Editing a minibinder against a Crp/Fnr family regulator

The target, a Crp/Fnr family transcriptional regulator from Bacillota: MESINYEALALEESEKNVIREYGTVVHYPKGQIVFSAGDTADRIYLIEEGYVKIYRLTMDGRKVTVGSMRSPGQLMGLAETLYHGERTCFAGAINDSTLVVVRKSCFERLLGRHPSIALKVATTLGVRMREAEAIIQEMVSWQVPGRLAMLLLKMSERTGIETETGTKIALRLTHEELACMIGTSRQTVTSLLNMFKQEGSIAIEEREMYILETEKLKKWIV

The starting binder, 66 residues long: SSKTKWDLMSEGQKEYFISILARLAEVDPELFVLVLDALQKKGQVSPEQADEILEEVEEAIERKNQ

Structure prediction before any mutation:
């Protein structure tokens, strides 16, 4: 997946001023909860000063941070508020923080009056959706690494040639052919082979594939 | 119950799954939490395993920022 230029999606100072006009400045002391899991999502937040963590509680009440820290200039609570859902996480001030709080109805009015901000918000959400979709597709195939590892080991057993580098797999298959055999995309096979190379279980040299450490590869198989 | 899908996964499969969840958490932490909750409700992970996954995802994100 290609990198996305998040800097181009950042709010300009003039855009932040518009948000300030539609919202109310609220101070959150260090450790103050900004919103809680289960709350109705009815407002968005612009971080003016300070930092906010997004977290979940474990069964025994420990805080575990999920995702990146929110920093000045960022909007928070956006998607859930626009579709009028519930918060799924907690948000809490890491240090003394100042946020601009904008109620849903005010924010919708802001978007109606400021098409450039509306377009930027929509683009940001669209980019996040495409990224999440790609990641979820990888999750659906979460047994695929094991199937690829098993295929490589079987090919090694049938056609392997021992060399100083490792067991060379004599049969050459394209990434697309491997993908067809194990029921995934070509892109996923490429990513998995790179991961196997990085962990040192295989090597690919001059278009030849070598099994370096059978046990590392087997760890992908249940 | 005694065995979840998580219990049946190899060490490498768990590492791969954690890496995917960490990427999801960075992109959309709310969706990450919904996915984890769904896995628990379907019995694919236990409550204890869900907490372990949360902590491993947090660690994976921290390491990635090196």
């Amino acid at each position: 997946m290609e990198s996305i230029n998040y800097e181009a999606l950042a709010l300009e100072e003039s855009e932040k001023n518009v948000i300030r006009e539609y919202g109310t400045v609220v101070h959150y002391p260090k450790g103050q909860i900004v919103f809680s899991a289960g709350d109705t999502a009815d407002r968005i937040y612009l971080i003016e000063e300070g930092y906010v963590k997004i977290y979940r509680l474990t069964m025994d009440g420990r805080k575990v941070t999920v995702g990146s820290m929110r920093s000045p200039g960022q909007l928070m609570g956006l998607a859930e508020t626009l579709y009028h859902g519930e918060r799924t996480c907690f948000a809490g001030a890491i240090n003394d923080s100042t946020l601009v709080v904008v109620r849903k109805s005010c924010f919708e009015r802001l978007l109606g009056r400021h098409p450039s901000i509306a377009l930027k918000v929509a683009t940001t959400l669209g980019v996040r959706m495409r990224e999440a979709e790609a990641i979820i597709q990888e999750m659906v195939s979460w047994q695929v690494p094991g199937r690829l590892a098993m295929l490589l080991l079987k090919m090694s057993e049938r056609t392997g040639i021992e060399t100083e580098t490792g067991t060379k797999i004599a049969l050459r298959l394209t990434h697309e052919e491997l993908a067809c055999m194990i029921g995934t995309s070509r892109q996923t096979v490429t990513s998995l082979l790179n991961m196997f190379k990085q962990e040192g279980s295989i090597a690919i040299e001059e278009r030849e594939m070598y099994i370096l450490e059978t046990e590392k590869l087997k760890k992908w198989i249940v | 119950s005694s065995k979840t899908k998580w219990d049946l996964m190899s060490e490498g499969q768990k590492e791969y799954f954690i890496s995917i969840l960490a990427r999801l958490a960075e992109v959309d932490p709310e969706l990450f939490v919904l996915v984890l909750d769904a896995l628990q409700k379907k019995g694919q992970v236990s409550p204890e395993q869900a907490d372990e996954i949360l902590e491993e995802v947090e660690e994976a994100i921290e390491r990635k920022n090196q």

The site includes a target helix bearing E131, A132, I135, E138 and M139, and strands bearing R56, T58, R62 and V64, with loops nearby. Binder helix 1 lies along the target helix, helix 3 meets the strands, and helix 2 touches both. All structures and outcomes here come from prediction, with nothing measured in an assay.

Q: Is the L54->V variant predicted to bind more tightly than the starting design?

A: No, predicted binding is weaker. Both side chains, on helix 3, rest against target R56 and V64, but the shorter valine may fill that space less well.

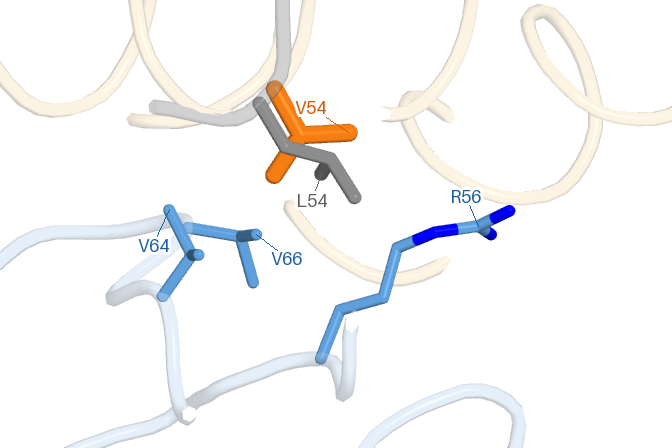
L54->V beside target R56, V64 and V66, with the old side chain gray, the new one orange and target residues blue. Dashes in these pictures mark polar contacts in a single prediction; a bond that most other predictions lack is treated as absent in the text.

Q: Is there any predicted benefit from A25->M with E48->K?

A: None; the pair is a liability. On helix 1, methionine reaches target V66 and G67, but binder F32 loses V66. On helix 3, lysine only grazes target M59, which glutamate packed against. Either edit could be responsible.

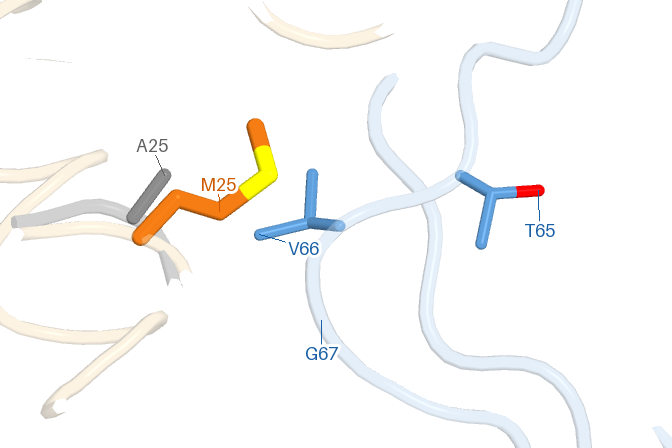
A25->M with target T65, V66 and G67.

Q: How would predicted binding shift with D51->N?

A: It would likely weaken. This helix 3 aspartate packs against target T58 and M59 and hydrogen bonds to the M59 backbone. Asparagine keeps only T58, suggesting that the charged carboxylate is the better acceptor here.

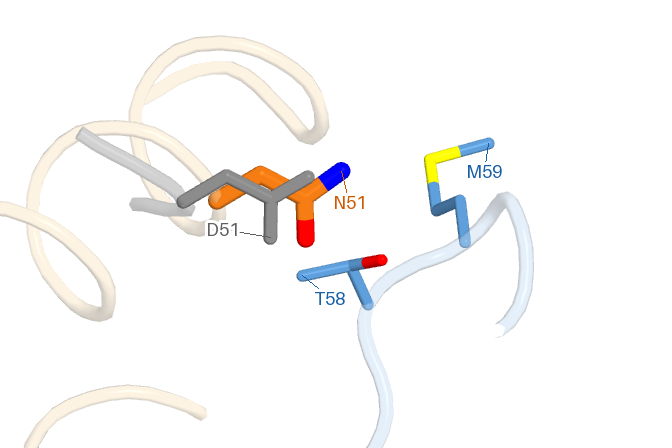
D51->N with target T58 and M59.

Q: True or false: E55->I weakens predicted binding.

A: False, it strengthens it, and the edit is kept. Helix 3 trades a salt bridge with target R62 for packing against that residue. Exposed salt bridges often gain little, and isoleucine may profit from arginine's nonpolar stem.

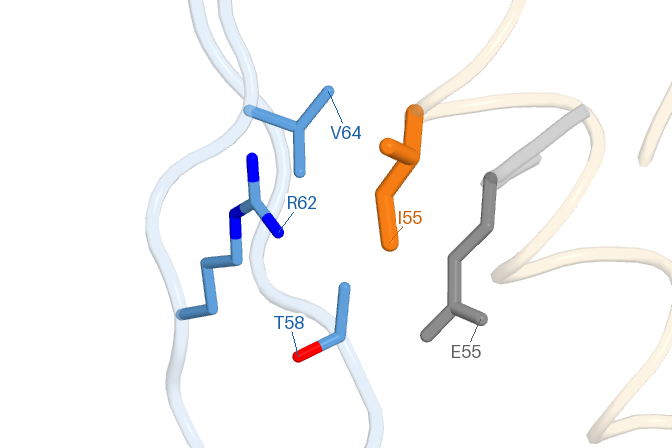
E55->I with target T58, R62 and V64.

Q: Does S10->G with I20->K compromise predicted binding?

A: It doesn't; it strengthens it, and both edits carry forward. On helix 1, isoleucine's packing against target E138 and M139 gives way to lysine's salt bridges with E131 and E138 and contact with I135. Loop position 10, which only brushed target W220, now forms a backbone hydrogen bond with G183. The pose shifts, bringing binder K5 and W6 onto target V140 and M139. Neither edit can take sole credit.

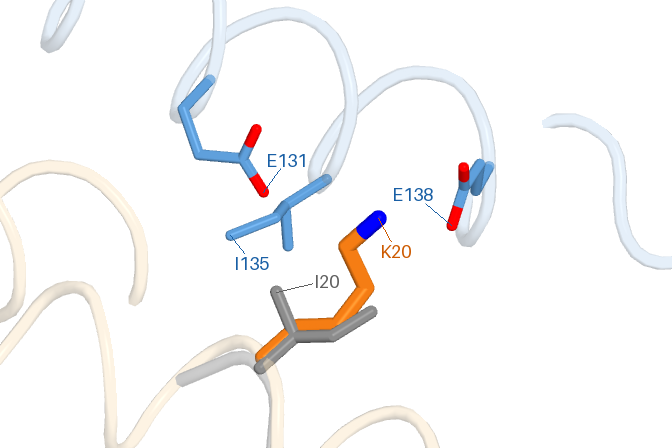
I20->K with target E131, I135 and E138, the old binder laid onto the new pose.

Q: Does D28->P with E58->R tend to improve or spoil predicted binding?

A: It spoils it badly, and the pose moves. Proline in the loop after helix 1 gives up a salt bridge with target R128. Arginine on helix 3 loses the hydrogen bond to the target T65 backbone. Either loss could matter.

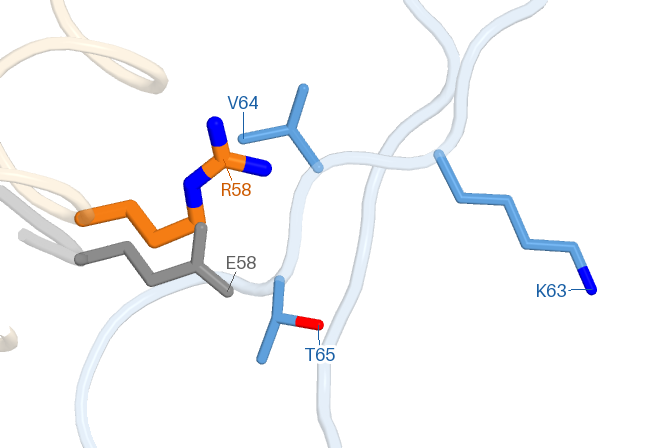
E58->R with target K63, V64 and T65, the old binder laid onto the new pose.

Q: Is the N65->H variant predicted to bind more tightly than the running best?

A: No, binding is essentially unchanged, and the edit is dropped. Both residues hydrogen bond to target S68 from the end of helix 3, so histidine seems an adequate substitute.

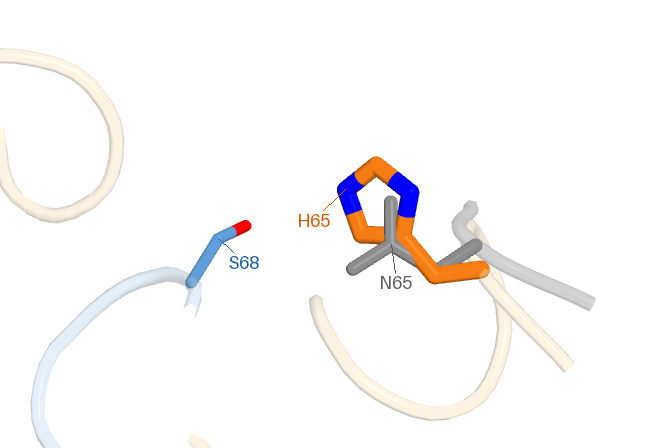
N65->H with target S68.

Q: Is there any binding benefit from V33->G?

A: Yes, a predicted benefit, and it joins the running best. Valine on helix 2 packs against target R56, T88 and C89, whereas glycine scarcely meets the target. Binder E26 gains a hydrogen bond to the target S68 backbone, so removing bulk may let neighbouring parts settle better.

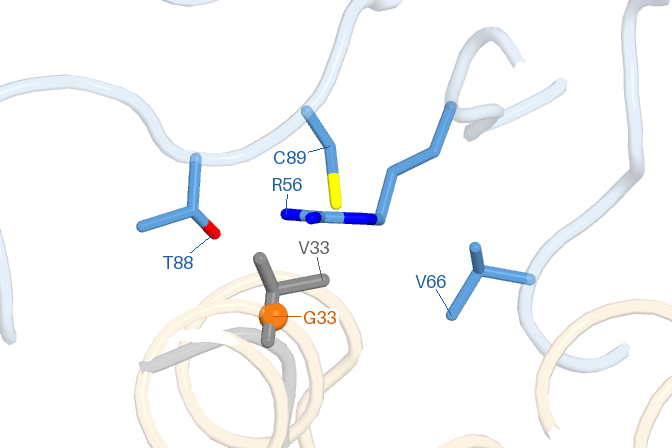
V33->G with target R56, V66, T88 and C89.

Q: How would predicted binding shift with M9->W and R23->I?

A: It would likely weaken sharply. Loop residue M9 lies on target M139, while tryptophan merely skims V222. On helix 1, position 23 swaps target Y6 for I135. The pose changes and binder K5, W6 and L8 lose their holds, though the edits' shares cannot be separated.

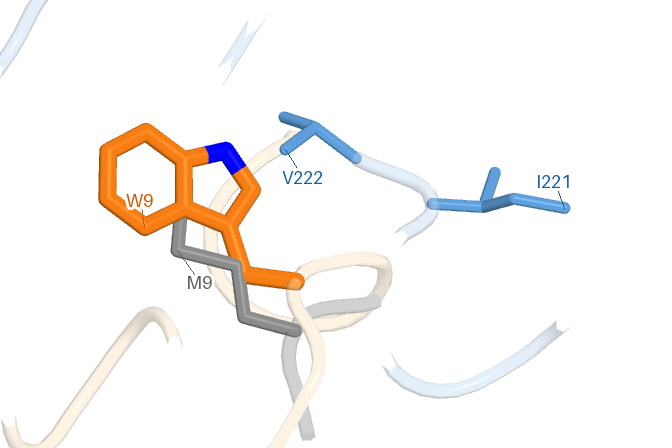
M9->W with target I221 and V222, the old binder laid onto the new pose.

Q: True or false: L39->M weakens predicted binding.

A: True. Leucine on helix 2 sits against target I136 and M139, but methionine finds no lasting contact and the pose shifts. This nonpolar patch may prefer a branched, less flexible side chain.

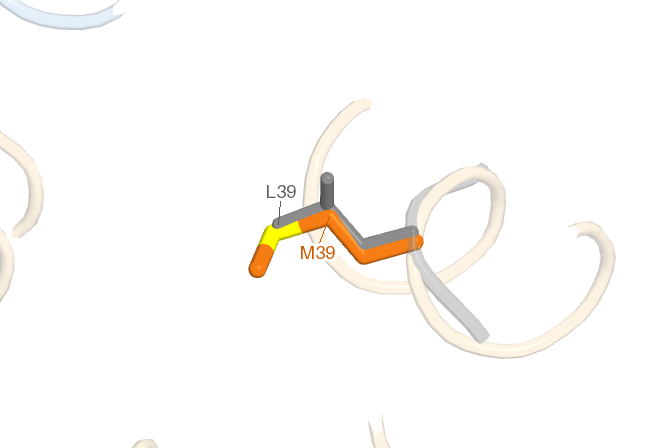
L39->M, the old binder laid onto the new pose, with no target residue near enough to draw.

Q: Does L8->A compromise predicted binding?

A: No, binding is intact, though the running best keeps leucine. This loop position loses its packing on target W142 and just brushes V222, suggesting that the W142 contact is dispensable.

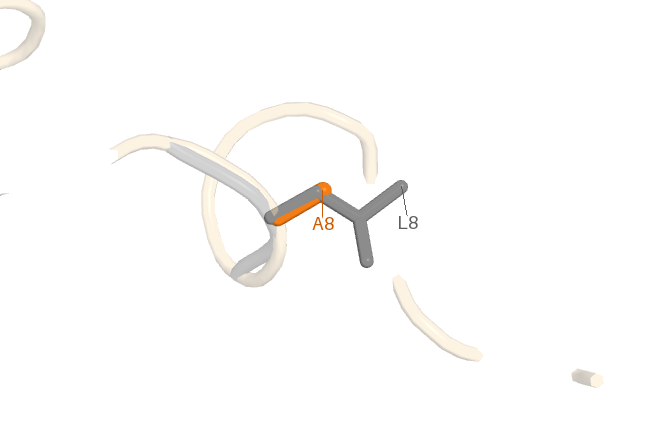
L8->A, the old binder laid onto the new pose, with no target residue near enough to draw.

Q: Does V27->Y tend to improve or spoil predicted binding?

A: It seems to do neither, so valine stays. On helix 1, valine packs against target Y6 and R128. Tyrosine instead reaches target E7 and A8 and hydrogen bonds to N5 and, through its backbone, R128. Binder K20 loses its salt bridge with target E138, perhaps cancelling those gains.

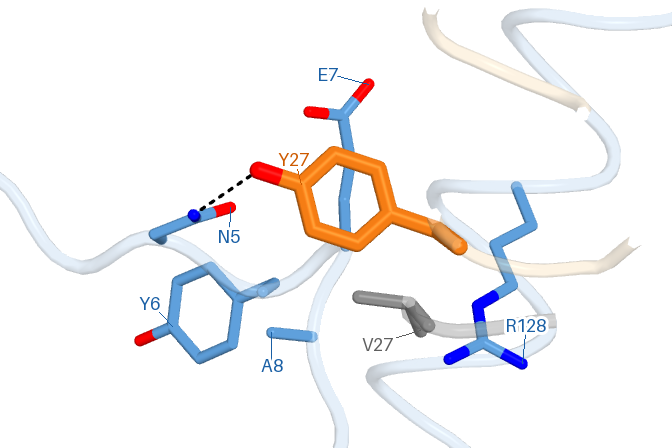
V27->Y with target N5, Y6, E7, A8 and R128.

Q: Is the variant with L24->H and E58->D predicted to bind more tightly than the running best?

A: No, predicted binding is far weaker. Histidine on helix 1 keeps leucine's contacts with target A132 and I135, but brings polar atoms to a nonpolar surface. The shorter aspartate on helix 3 loses both the salt bridge to target R62 and the hydrogen bond to the T65 backbone. Both edits are plausible causes.

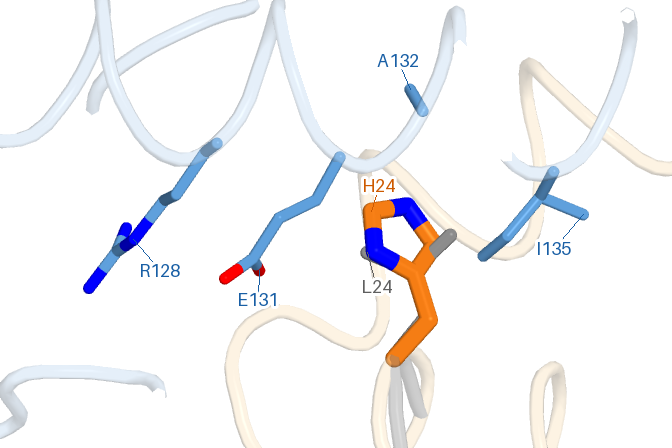
L24->H with target R128, E131, A132 and I135, the old binder laid onto the new pose.

Q: Is there any predicted benefit from A25->H with P47->I?

A: None; together they are a major liability. Histidine on helix 1 adds packing on target V66 and G67 and a hydrogen bond to the G67 backbone, yet binder E26 loses its bonds to target S68. Isoleucine on helix 3 touches target M59, as proline did. Bulk at 25 may disturb its neighbours, but neither edit is tested alone.

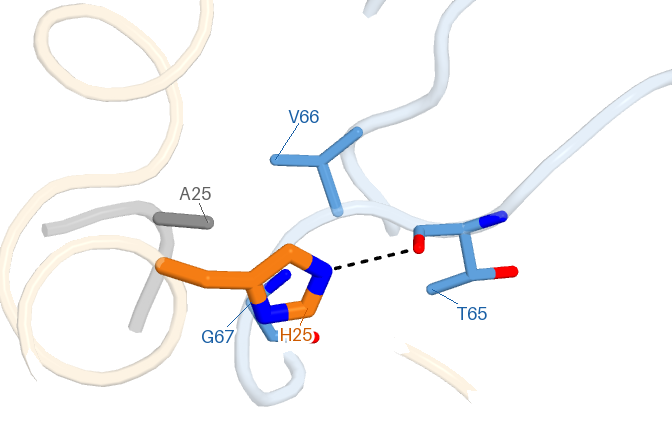
A25->H with target T65, V66 and G67.

Q: How would predicted binding shift with K20->V?

A: It would likely fall steeply. Valine packs against target I135, E138 and M139 but cannot replace lysine's salt bridge with E138. The pose shifts and binder K5, W6 and L8 lose contacts. This suggests that lysine's reach and charge help position helix 1.

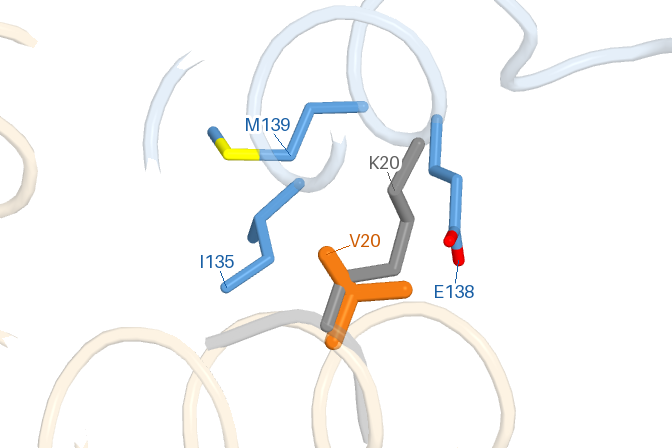
K20->V with target I135, E138 and M139, the old binder laid onto the new pose.

Q: True or false: L24->H with L34->Y weakens predicted binding.

A: True, by a wide margin. Histidine keeps target I135 but leaves A132 for E131 and a hydrogen bond with Y6. Position 34, on helix 2, hardly touches the target either way. Both variants containing H24 fare very poorly, which casts suspicion on it without isolating it.

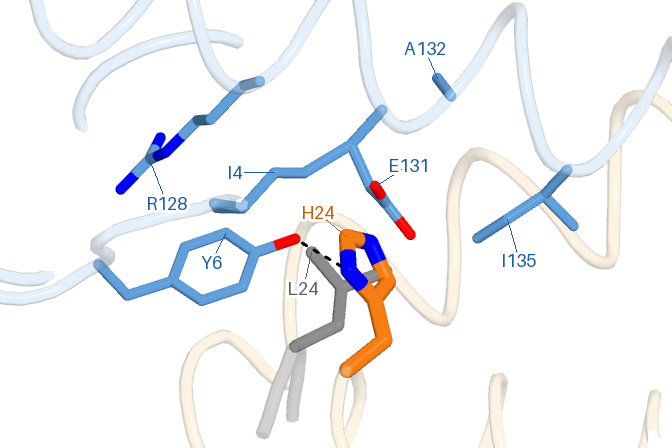
L24->H with target I4, Y6, R128, E131, A132 and I135.

Q: Does Y16->A compromise predicted binding?

A: Yes, severely. This helix 1 tyrosine both packs against and hydrogen bonds to target E138. Alanine makes no stable contact and the pose moves, so the ring and hydroxyl probably serve as an anchor.

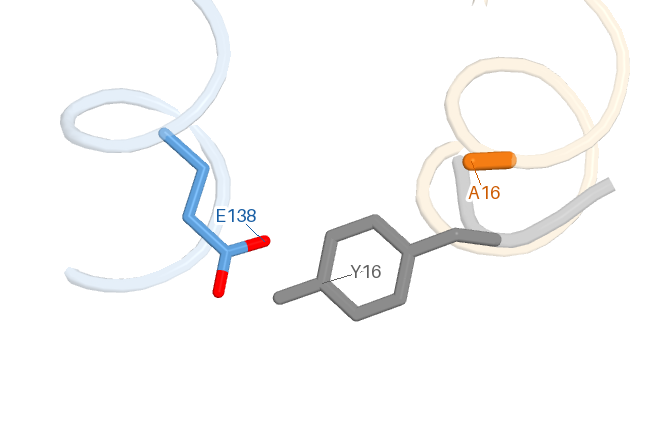
Y16->A with target E138, the old binder laid onto the new pose.

The best design overall emerges from the V33->G step and also carries E55->I, S10->G and I20->K. It is predicted to bind far better than the start, with a confidently modelled interface.

Its sequence: SSKTKWDLMGEGQKEYFISKLARLAEVDPELFGLVLDALQKKGQVSPEQADEILIEVEEAIERKNQ

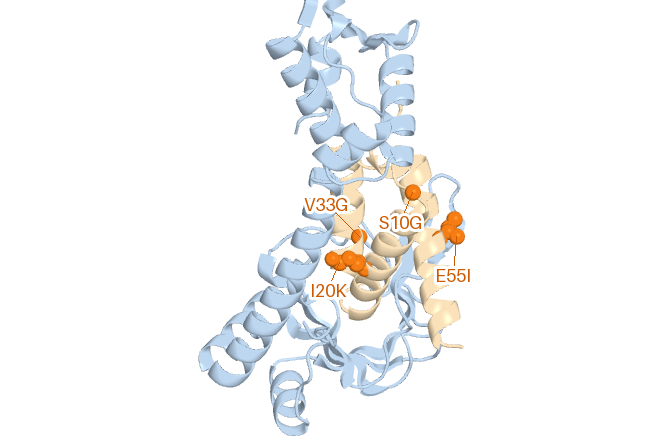
The whole final complex, with the target pale blue, the binder pale orange and side chains that differ from the start as orange spheres.

Along the target helix, the predictions favor a hydrogen-bonding aromatic at binder position 16 and a long positive side chain at 20, both meeting target E138. They favor leucine at 39 against target I136 and M139, and probably leucine at 24 against A132 and I135. At the strands, they favor aspartate at binder 51 for the target M59 backbone, leucine at 54 against R56 and V64, isoleucine at 55 against R62, and probably glutamate at 58 for the T65 backbone. Glycine is preferred to valine at binder 33, while positions 8, 27 and 65 tolerate the replacements tried.

The predictions argue against shortening binder side chains 16, 20 or 54, neutralizing D51, or replacing L39 with methionine. On evidence from paired edits only, they also discourage histidine at 24, bulk at 25, and arginine or aspartate at 58.